The target is the DUF2218 domain-containing protein from Terasakiella pusilla.

Target sequence: MIGCHAIVKTEQASKYLQQLCKHFSHKIEVEYTPTAGLIKFPPAFCELKATPDSLTFYFETESTENQKVYQDVLESHLVRFAHKETLSFVWKEGAV

Starting antibody Fv, numbered sequentially along each chain: VH: EVQLVESGGVVVQPGGSLRLSCAASGFTFSEYNMSWVRQAPGKGLEWVSLIRSKGNKTYYADSVKGRFTISRDNSKNSLYLQMSSLRAEDTALYYCASWFWNFDPPPESYSVVWGKGTTVTVSS VL: DIQMTQSPSSLSASVGDRVTITCQASQVIDLDLNWYQQKPGKAPKLLIYDVISLQTGVPSRFSGSGSGTDFTFTISSLQPEDIATYYCQQDDEKGWTFGPGTKVDIK

Predicted complex (target, then binder):
């Protein structure tokens, strides 16, 4: 399994975390609170953490090819929730 | 290949009981929520019940609450619907269905996997 | 429980026509609104998920739009193979809800 992460600056981090987790929970295994989440995308998973000014993502995936797919999934969903702001994603290898 | 196969549909009298089964293959069944959906002859789709991936939470349409019980056995990749107090309006083709997260081909998409259905007829 | 309505209940149109189907929810829906196609004797097929996203392999003549409680499904140029019944559907923590369906035929 190979890790990657992004830290997204936003004052709406908890709102977006809960929107993402709720959406996926209708379909697959998800656990979340207002400030922490875990989405299982078999065989990968995504951890989420919200602070007052940032939303952090950590993906653990099978391969580097699959990282881009998961990153695109996350970005596309989050952009639709964040209709009043432009979010910046910079993905880095490894844990935060 | 991803596949769902329903079984157990028969003709049954009003007030009777029946258990439907759904066998899953080709995906990690234990990670996905499962639904039963039914369709009466010539009518639209009606969601019946959902069970979460771990089997710890279940939900029912108002029309079946108290009469139907959804369950799953993740060790056997199997989903069940125990029906009791059957009524004429329960006559339908019963599907099992699941979202499936599809990464091939990119870009990713959700898929919904459906079985072919099993027919339940409630008739005196 | 969320209730879903669809309009029209049926329609007949010519090949090449633009077809529009509307769906209304009794409560505000975030992203969890999907569109299915069902042909006689077949299981439903997902066309559009999360309001606007085309399922892999679905022709670009199909599209979705909307927000809140009001959603629209459009076929930009109706083809003979599009004869089917179309359903909107939402999913949430309590399960699924389907609209009543719209039957589409060719004149």
């Amino acid at each position: 399994m190979i890790g990657c992460h992004a830290i997204v600056k936003t004052e709406q981090a908890s709102k977006y975390l809960q929107q993402l987790c709720k959406h996926f929970s209708h379909k697959i295994e998800v656990e979340y609170t207002p400030t922490a989440g875990l989405i299982k995308f078999p065989p990968a998973f995504c951890e989420l953490k919200a602070t007052p000014d940032s939303l952090t993502f950590y993906f653990e995936t099978e391969s580097t090819e699959n990282q881009k797919v998961y990153q695109d999934v996350l970005e596309s969903h989050l952009v639709r929730f964040a209709h009043k702001e432009t979010l910046s994603f910079v993905w880095k290898e490894g844990a935060v | 290949e991803v596949q769902l196969v329903e079984s157990g549909g028969v003709v049954v009298q009003p007030g009777g009981s029946l258990r439907l089964s759904c066998a899953a293959s080709g995906f990690t069944f234990s990670e996905y929520n499962m639904s039963w959906v039914r369709q009466a002859p010539g009518k639209g789709l009606e969601w019946v019940s959902l069970i979460r991936s771990k089997g710890n939470k279940t939900y029912y349409a108002d029309s079946v609450k108290g009469r139907f019980t959804i369950s799953r056995d993740n060790s056997k990749n199997s989903l069940y619907l125990q029906m009791s107090s059957l009524r004429a309006e329960d006559t339908a083709l019963y599907y099992c269905a699941s979202w499936f997260w599809n990464f091939d081909p990119p870009p990713e998409s959700y898929s919904v996997v459906w079985g072919k259905g099993t027919t339940v007829t409630v008739s005196s | 429980d969320i209730q879903m309505t669809q309009s029209p209940s049926s329609l007949s149109a010519s090949v090449g026509d633009r077809v529009t189907i509307t769906c209304q929810a009794s409560q505000v829906i975030d992203l969890d609104l999907n569109w299915y196609q069902q042909k006689p004797g077949k299981a439903p097929k997902l066309l559009i998920y999360d309001v606007i996203s085309l399922q892999t392999g679905v022709p670009s003549r199909f599209s979705g739009s909307g927000s809140g409680t009001d959603f629209t499904f459009t076929i930009s140029s109706l083809q003979p193979e599009d004869i089917a019944t179309y359903y909107c559907q939402q999913d949430d923590e309590k399960g699924w809800t389907f609209g009543p369906g719209t039957k589409v035929d060719i004149k």

Every structure and binding outcome here comes from prediction, and none has been measured.

What does VL D91->E + D92->Y do to the starting design? In CDR-L3, VL D91 forms a salt bridge with target K27 and a backbone hydrogen bond with target H26, which VL D92 only grazes.

Prediction: The pair is expected to strengthen binding, and the result becomes the template, the best design so far and the base for further edits. VL E91 keeps both bonds and also rests against target H26 and K27. VL Y92 lies against target K22 and makes backbone hydrogen bonds with K22 and H26. The larger side chains probably cover this helix better, though their contributions cannot be separated.

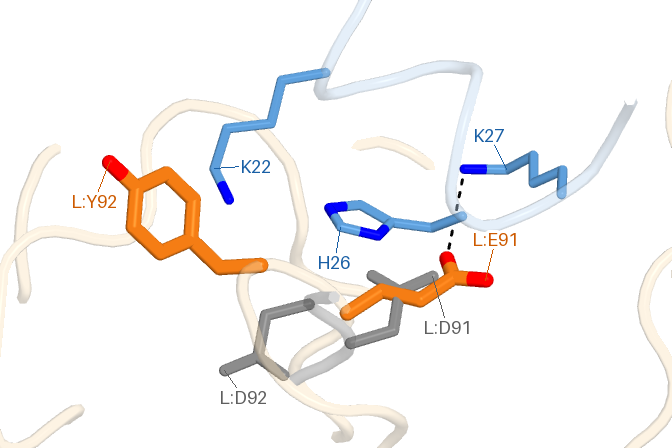
VL D91->E + D92->Y, with old side chains in gray, new ones in orange and target K22, H26 and K27 in blue. Throughout, dashed lines are the polar contacts of just the one model drawn; the text counts only contacts that most of the models share.

What happens with VL D32->P, at a CDR-L1 aspartate that hydrogen-bonds to target H23?

Prediction: This edit is predicted to be severely damaging, and no reliable arrangement of the complex emerges. Proline cannot supply that side-chain bond and may also distort the loop. The template keeps its aspartate.

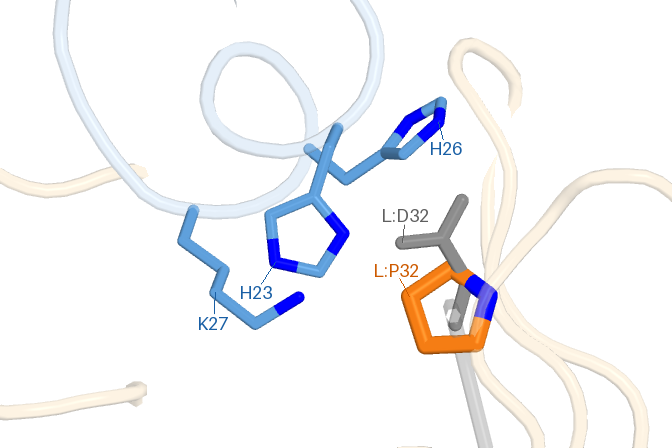
VL D32->P with target H23, H26 and K27.

How does VH Y32->E + VL D50->I fare? VH Y32, in CDR-H1, touches target I28 and P42. VL D50, in CDR-L2, hydrogen-bonds to target H23, H77 and R80 and pairs with the charge of K27.

Prediction: Modelled binding weakens sharply, and neither edit is kept. The partners find no dependable fit, so new contacts are unknown. Putting charge on a nonpolar patch or removing a polar network could each be responsible.

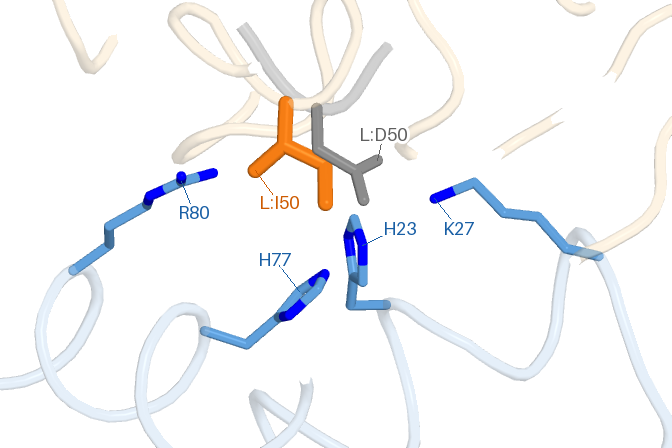
VL D50->I with target H23, K27, H77 and R80.

What about VH E31->W + VL I52->T? VH E31, in CDR-H1, sits against target P42, and VL I52, in CDR-L2, against target R80.

Prediction: The pair is predicted to be tolerated without benefit, so the template stands. VH W31 still meets target P42, while VL T52 hardly reaches target R80. The large ring seems to find little extra surface to cover.

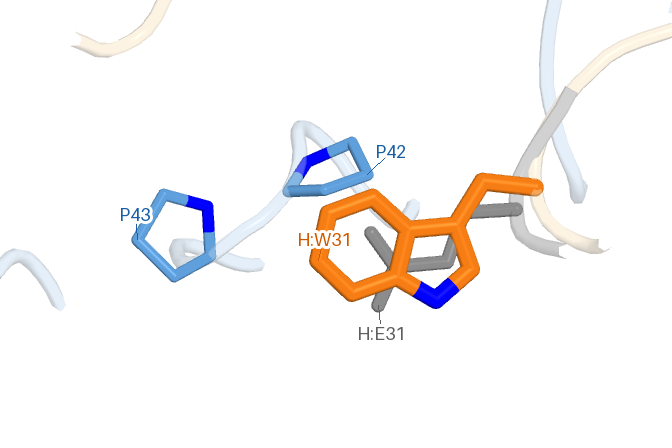
VH E31->W beside target P42 and P43.

What follows from VH W101->F? In the template, this CDR-H3 tryptophan leans on target Y70 and hydrogen-bonds to it.

Prediction: The edit is predicted to be advantageous and joins the template. VH F101 nestles among target F24, K27, I28 and F41, while VH E31 and S53 gain hydrogen bonds to target E29. The smaller ring probably fits this largely nonpolar patch well enough to outweigh the lost bond.

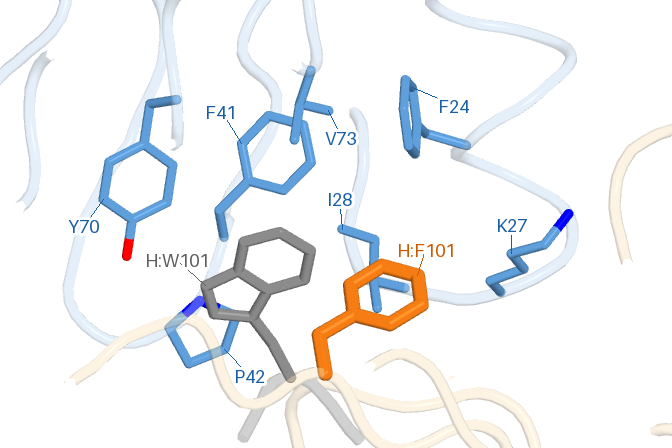
VH W101->F with target F24, K27, I28, F41 and Y70.

Does VH E108->Y change anything? This CDR-H3 glutamate only brushes target V69.

Prediction: Computed binding stays about level, and the template is unchanged. VH Y108 makes fuller contact with target V69, as suits a ring beside a nonpolar side chain. Losses elsewhere, including the bond from VH S53 to target E29, may offset that.

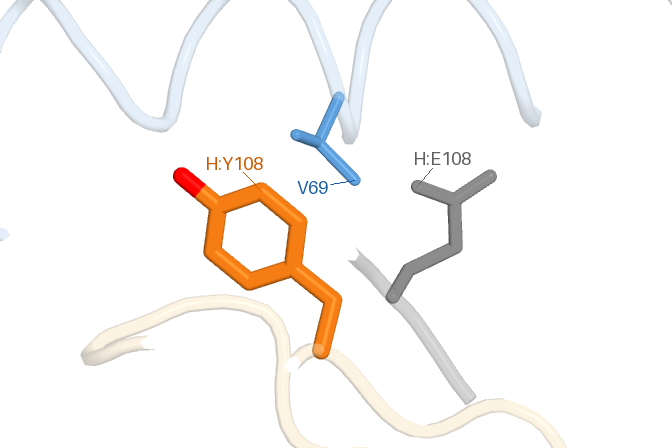
VH E108->Y beside target V69.

And VH P105->D + E108->Y? VH P105, also in CDR-H3, has no lasting contact with the target, and VH E108 again just skims target V69.

Prediction: Together they are predicted to strengthen binding, and both enter the template. VH Y108 rests on target V69, and VH Y110 gains a hydrogen bond to target H23 and contact with H77. Since the tyrosine alone is neutral, VH D105 appears to matter, at least in this pairing. It makes no steady contact itself, so any effect on loop shape is conjecture.

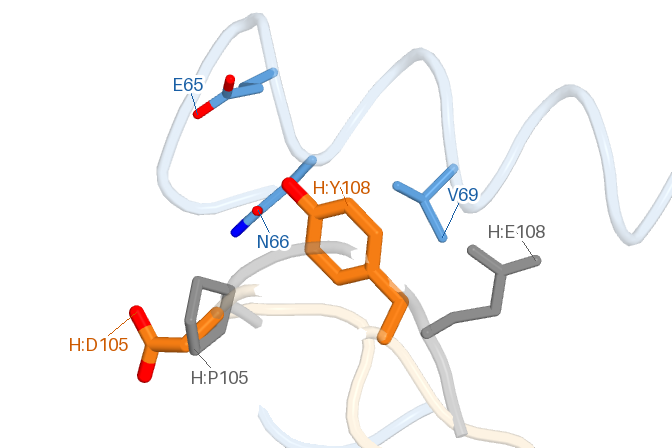
VH P105->D + E108->Y near target E65, N66 and V69.

Where does VH F101->W + Y108->F lead? VH F101 contacts target F24, K27, I28 and F41, and VH Y108 contacts target V69.

Prediction: This step is predicted to be highly damaging and is dropped. VH W101 holds on to target I28 and F41 but loses F24 and K27, while VH F108 touches target N66 and V69. Given the earlier comparison at VH 101, tryptophan is the likelier cause, although the missing tyrosine hydroxyl may contribute.

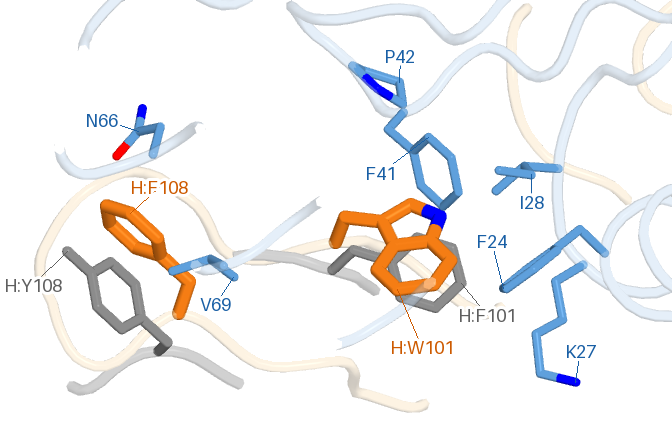
VH F101->W + Y108->F with target F24, K27, I28, F41, N66 and V69.

What is the effect of VH Y32->R, where the tyrosine lies across target I28 and P42?

Prediction: Binding is expected to weaken greatly, so the tyrosine stays. VH R32 reaches target I28 but not P42, and VH Y110 loses its hold on target H23 and H77. Aromatic rings stack well on proline, and a flexible, charged chain is probably a poor substitute.

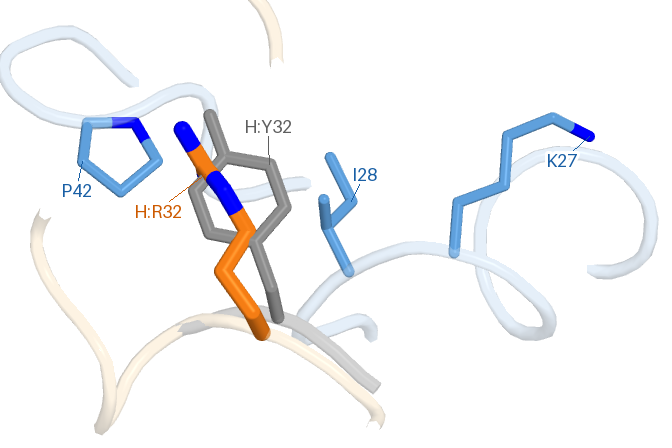
VH Y32->R with target K27, I28 and P42.

How about VH F103->I? This CDR-H3 phenylalanine spans target F41, V69, Y70 and V73.

Prediction: The edit is predicted to be damaging and is set aside. VH I103 retains only target V69 and Y70. Being hydrophobic is apparently not enough, as isoleucine seems too short to bridge from that helix to the strand carrying target F41.

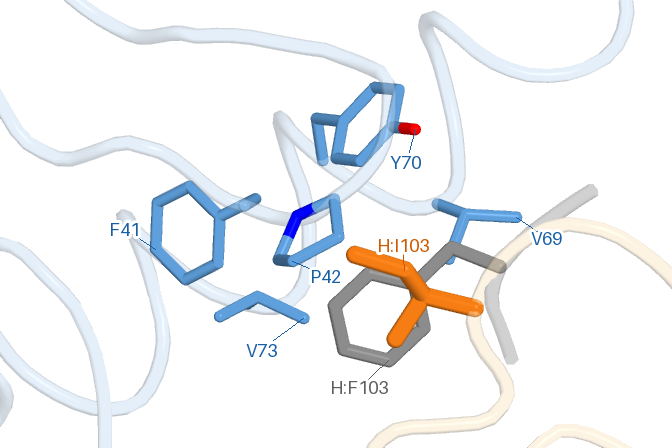
VH F103->I with target F41, V69, Y70 and V73.

What comes of VH E31->D + Y110->W? VH E31 touches target P42 and shares a backbone hydrogen bond with target E29. VH Y110, in CDR-H3, bonds to target H23 and sits against F24 and H77.

Prediction: The model finds the pair tolerated, with no gain to carry forward. VH D31 keeps only target P42. VH W110 settles against target F24, K27, I28 and F41, while VH F101 gives up target K27 and I28. The two rings may simply be trading the same surface.

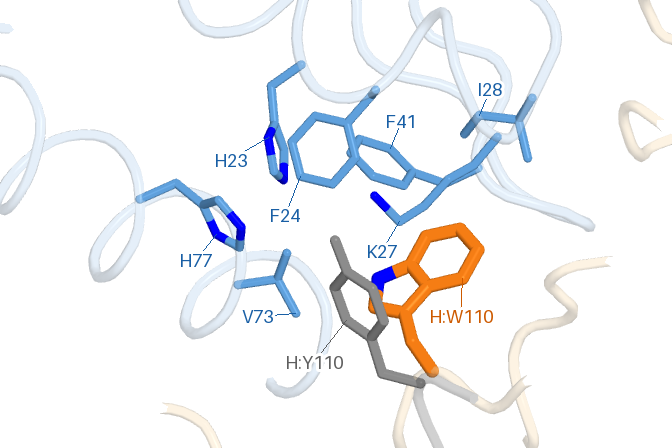
VH Y110->W with target H23, F24, K27, I28, F41 and H77.

What does VH W99->D do at the base of CDR-H3, where the tryptophan lies against target K27?

Prediction: It weakens predicted binding, and the template keeps tryptophan. VH D99 still touches target K27 but forms no salt bridge. The antibody shifts, and CDR-H1 loses contacts with target I28, E29 and P42. The bulky ring may help position the binder in a way that an opposite charge cannot.

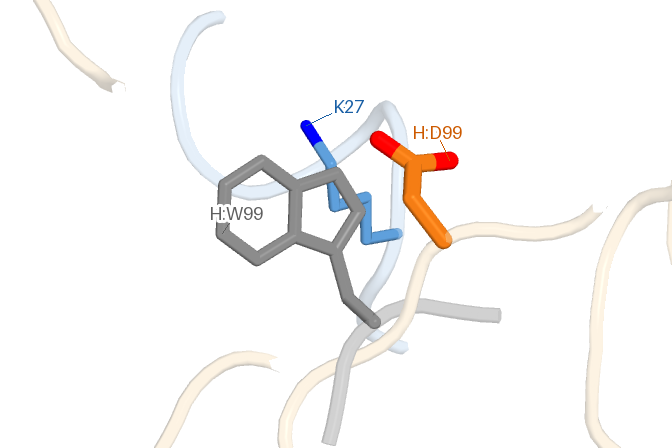
VH W99->D beside target K27.

How do VH Y32->R + Y110->W behave together? The first tyrosine covers target I28 and P42, and the second engages target H23, F24 and H77.

Prediction: The combination is predicted to be damaging and is not adopted. VH R32 scarcely meets target K27 and I28, VH W110 lies against target F24, K27 and I28, and VH N33 loses its contacts with target K27. The arginine is the main suspect, since it is also unfavorable alone.

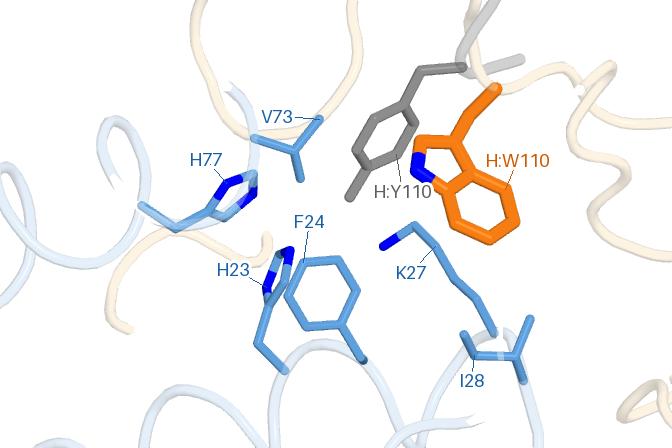
VH Y110->W with target H23, F24, K27, I28 and H77.

What if the edit is VL D32->I, replacing the aspartate that hydrogen-bonds to target H23?

Prediction: Much weaker binding is expected, and the template stays as it is. VL I32 touches target H23 without bonding to it, and VL E91 loses contacts with target H26 and K27. A branched, nonpolar side chain seems to unsettle this polar cluster.

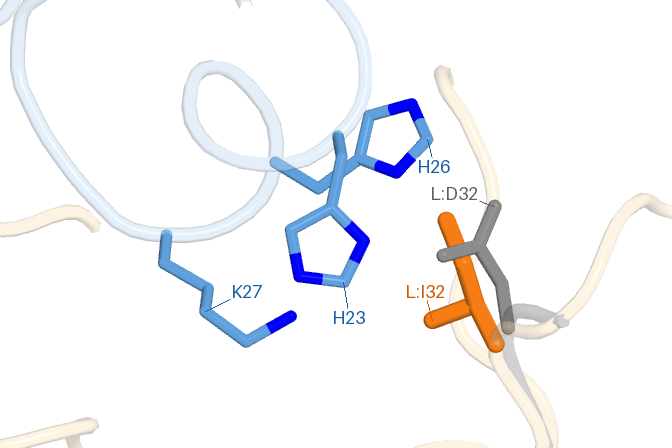
VL D32->I with target H23, H26 and K27.

What results from VH D104->L + VL E93->D? VH D104, in CDR-H3, touches target P43 and hydrogen-bonds to N66, close to the like charge of E62. VL E93, in CDR-L3, forms a salt bridge with target K22.

Prediction: This step is predicted to be neutral, leaving the template in place. VH L104 rests on target P43 and E62, while VL D93 makes only glancing contact with target K22 and H26. Relief from charge repulsion may balance the lost hydrogen bond and salt bridge.

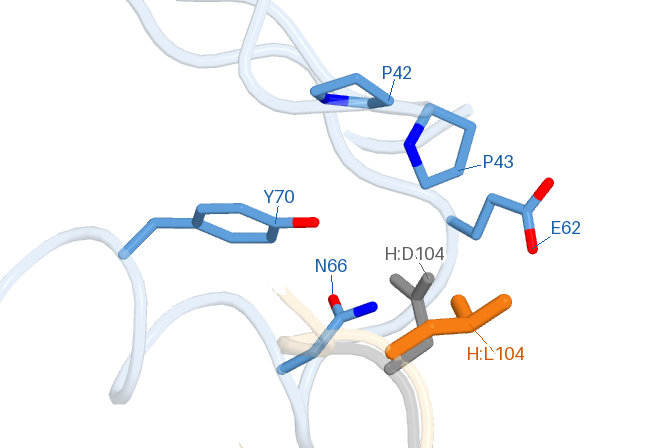
VH D104->L with target P43, E62 and N66.

How does VH N33->Y play out? This CDR-H1 asparagine hydrogen-bonds to the backbone of target S25 and H26, and pairs backbone to backbone with K27.

Prediction: The change is predicted to be very damaging and is discarded. VH Y33 touches the whole target stretch from S25 to E29 and bonds to the backbone of S25 and I28, but VH E31 and K54 lose contacts with target E29. Broader coverage probably cannot replace the close fit of the small amide.

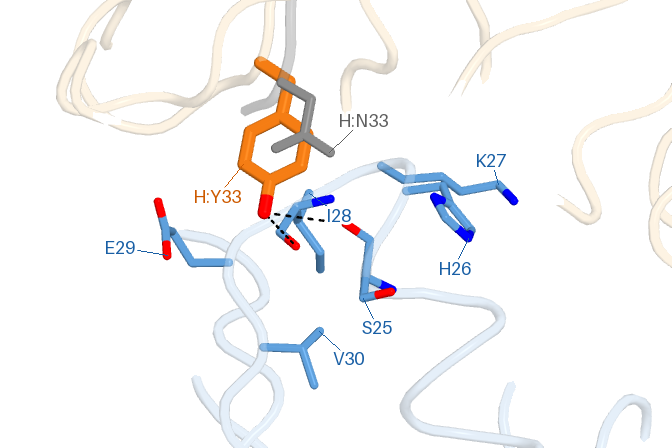
VH N33->Y along target S25 to V30.

What happens with VL D32->Y, which puts a ring in place of the aspartate bonded to target H23?

Prediction: Computed binding weakens, and the aspartate remains. VL Y32 lies against target H23 and H26 without the hydrogen bond. Proline, isoleucine and tyrosine all fall short here, suggesting a need for a small, polar bonding partner.

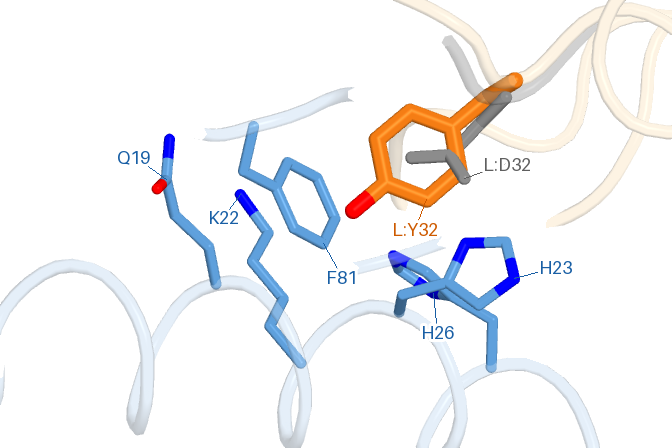
VL D32->Y with target K22, H23, H26 and F81.

The best design overall carries VH W101->F + P105->D + E108->Y and VL D91->E + D92->Y, and it is predicted to bind far better than the start.

Final sequence: VH: EVQLVESGGVVVQPGGSLRLSCAASGFTFSEYNMSWVRQAPGKGLEWVSLIRSKGNKTYYADSVKGRFTISRDNSKNSLYLQMSSLRAEDTALYYCASWFFNFDDPPYSYSVVWGKGTTVTVSS VL: DIQMTQSPSSLSASVGDRVTITCQASQVIDLDLNWYQQKPGKAPKLLIYDVISLQTGVPSRFSGSGSGTDFTFTISSLQPEDIATYYCQQEYEKGWTFGPGTKVDIK

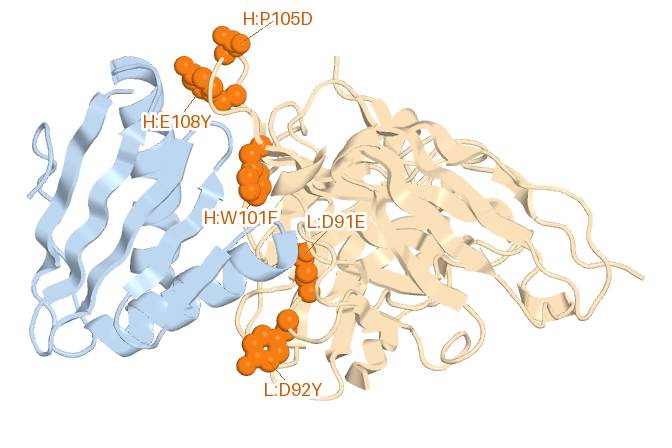
The final complex, with the target in pale blue, the binder in pale orange and side chains that differ from the start as orange spheres.

The predictions favor a binder that brings well-sized aromatic rings to this target's nonpolar surface. That means phenylalanine at VH 101 for target F24, K27, I28 and F41, phenylalanine at VH 103 to span target F41 and the helix around Y70, tyrosine at VH 32 over target I28 and P42, and tryptophan at VH 99 against target K27. Tyrosine at VH 108, on target V69, helps when paired with aspartate at VH 105.

Around target K22 to K27, the predictions favor well-placed polar groups: aspartate at VL 32 for target H23, asparagine at VH 33 for the target backbone, and glutamate at VL 91 together with tyrosine at VL 92. VH 31, 104 and 110 and VL 52 and 93 look more forgiving, though they were changed only in pairs. The things to avoid are charge in place of the rings at VH 32 and 99, extra bulk at VH 33 and 101, a shorter side chain at VH 103, and giving up the hydrogen bond at VL 32.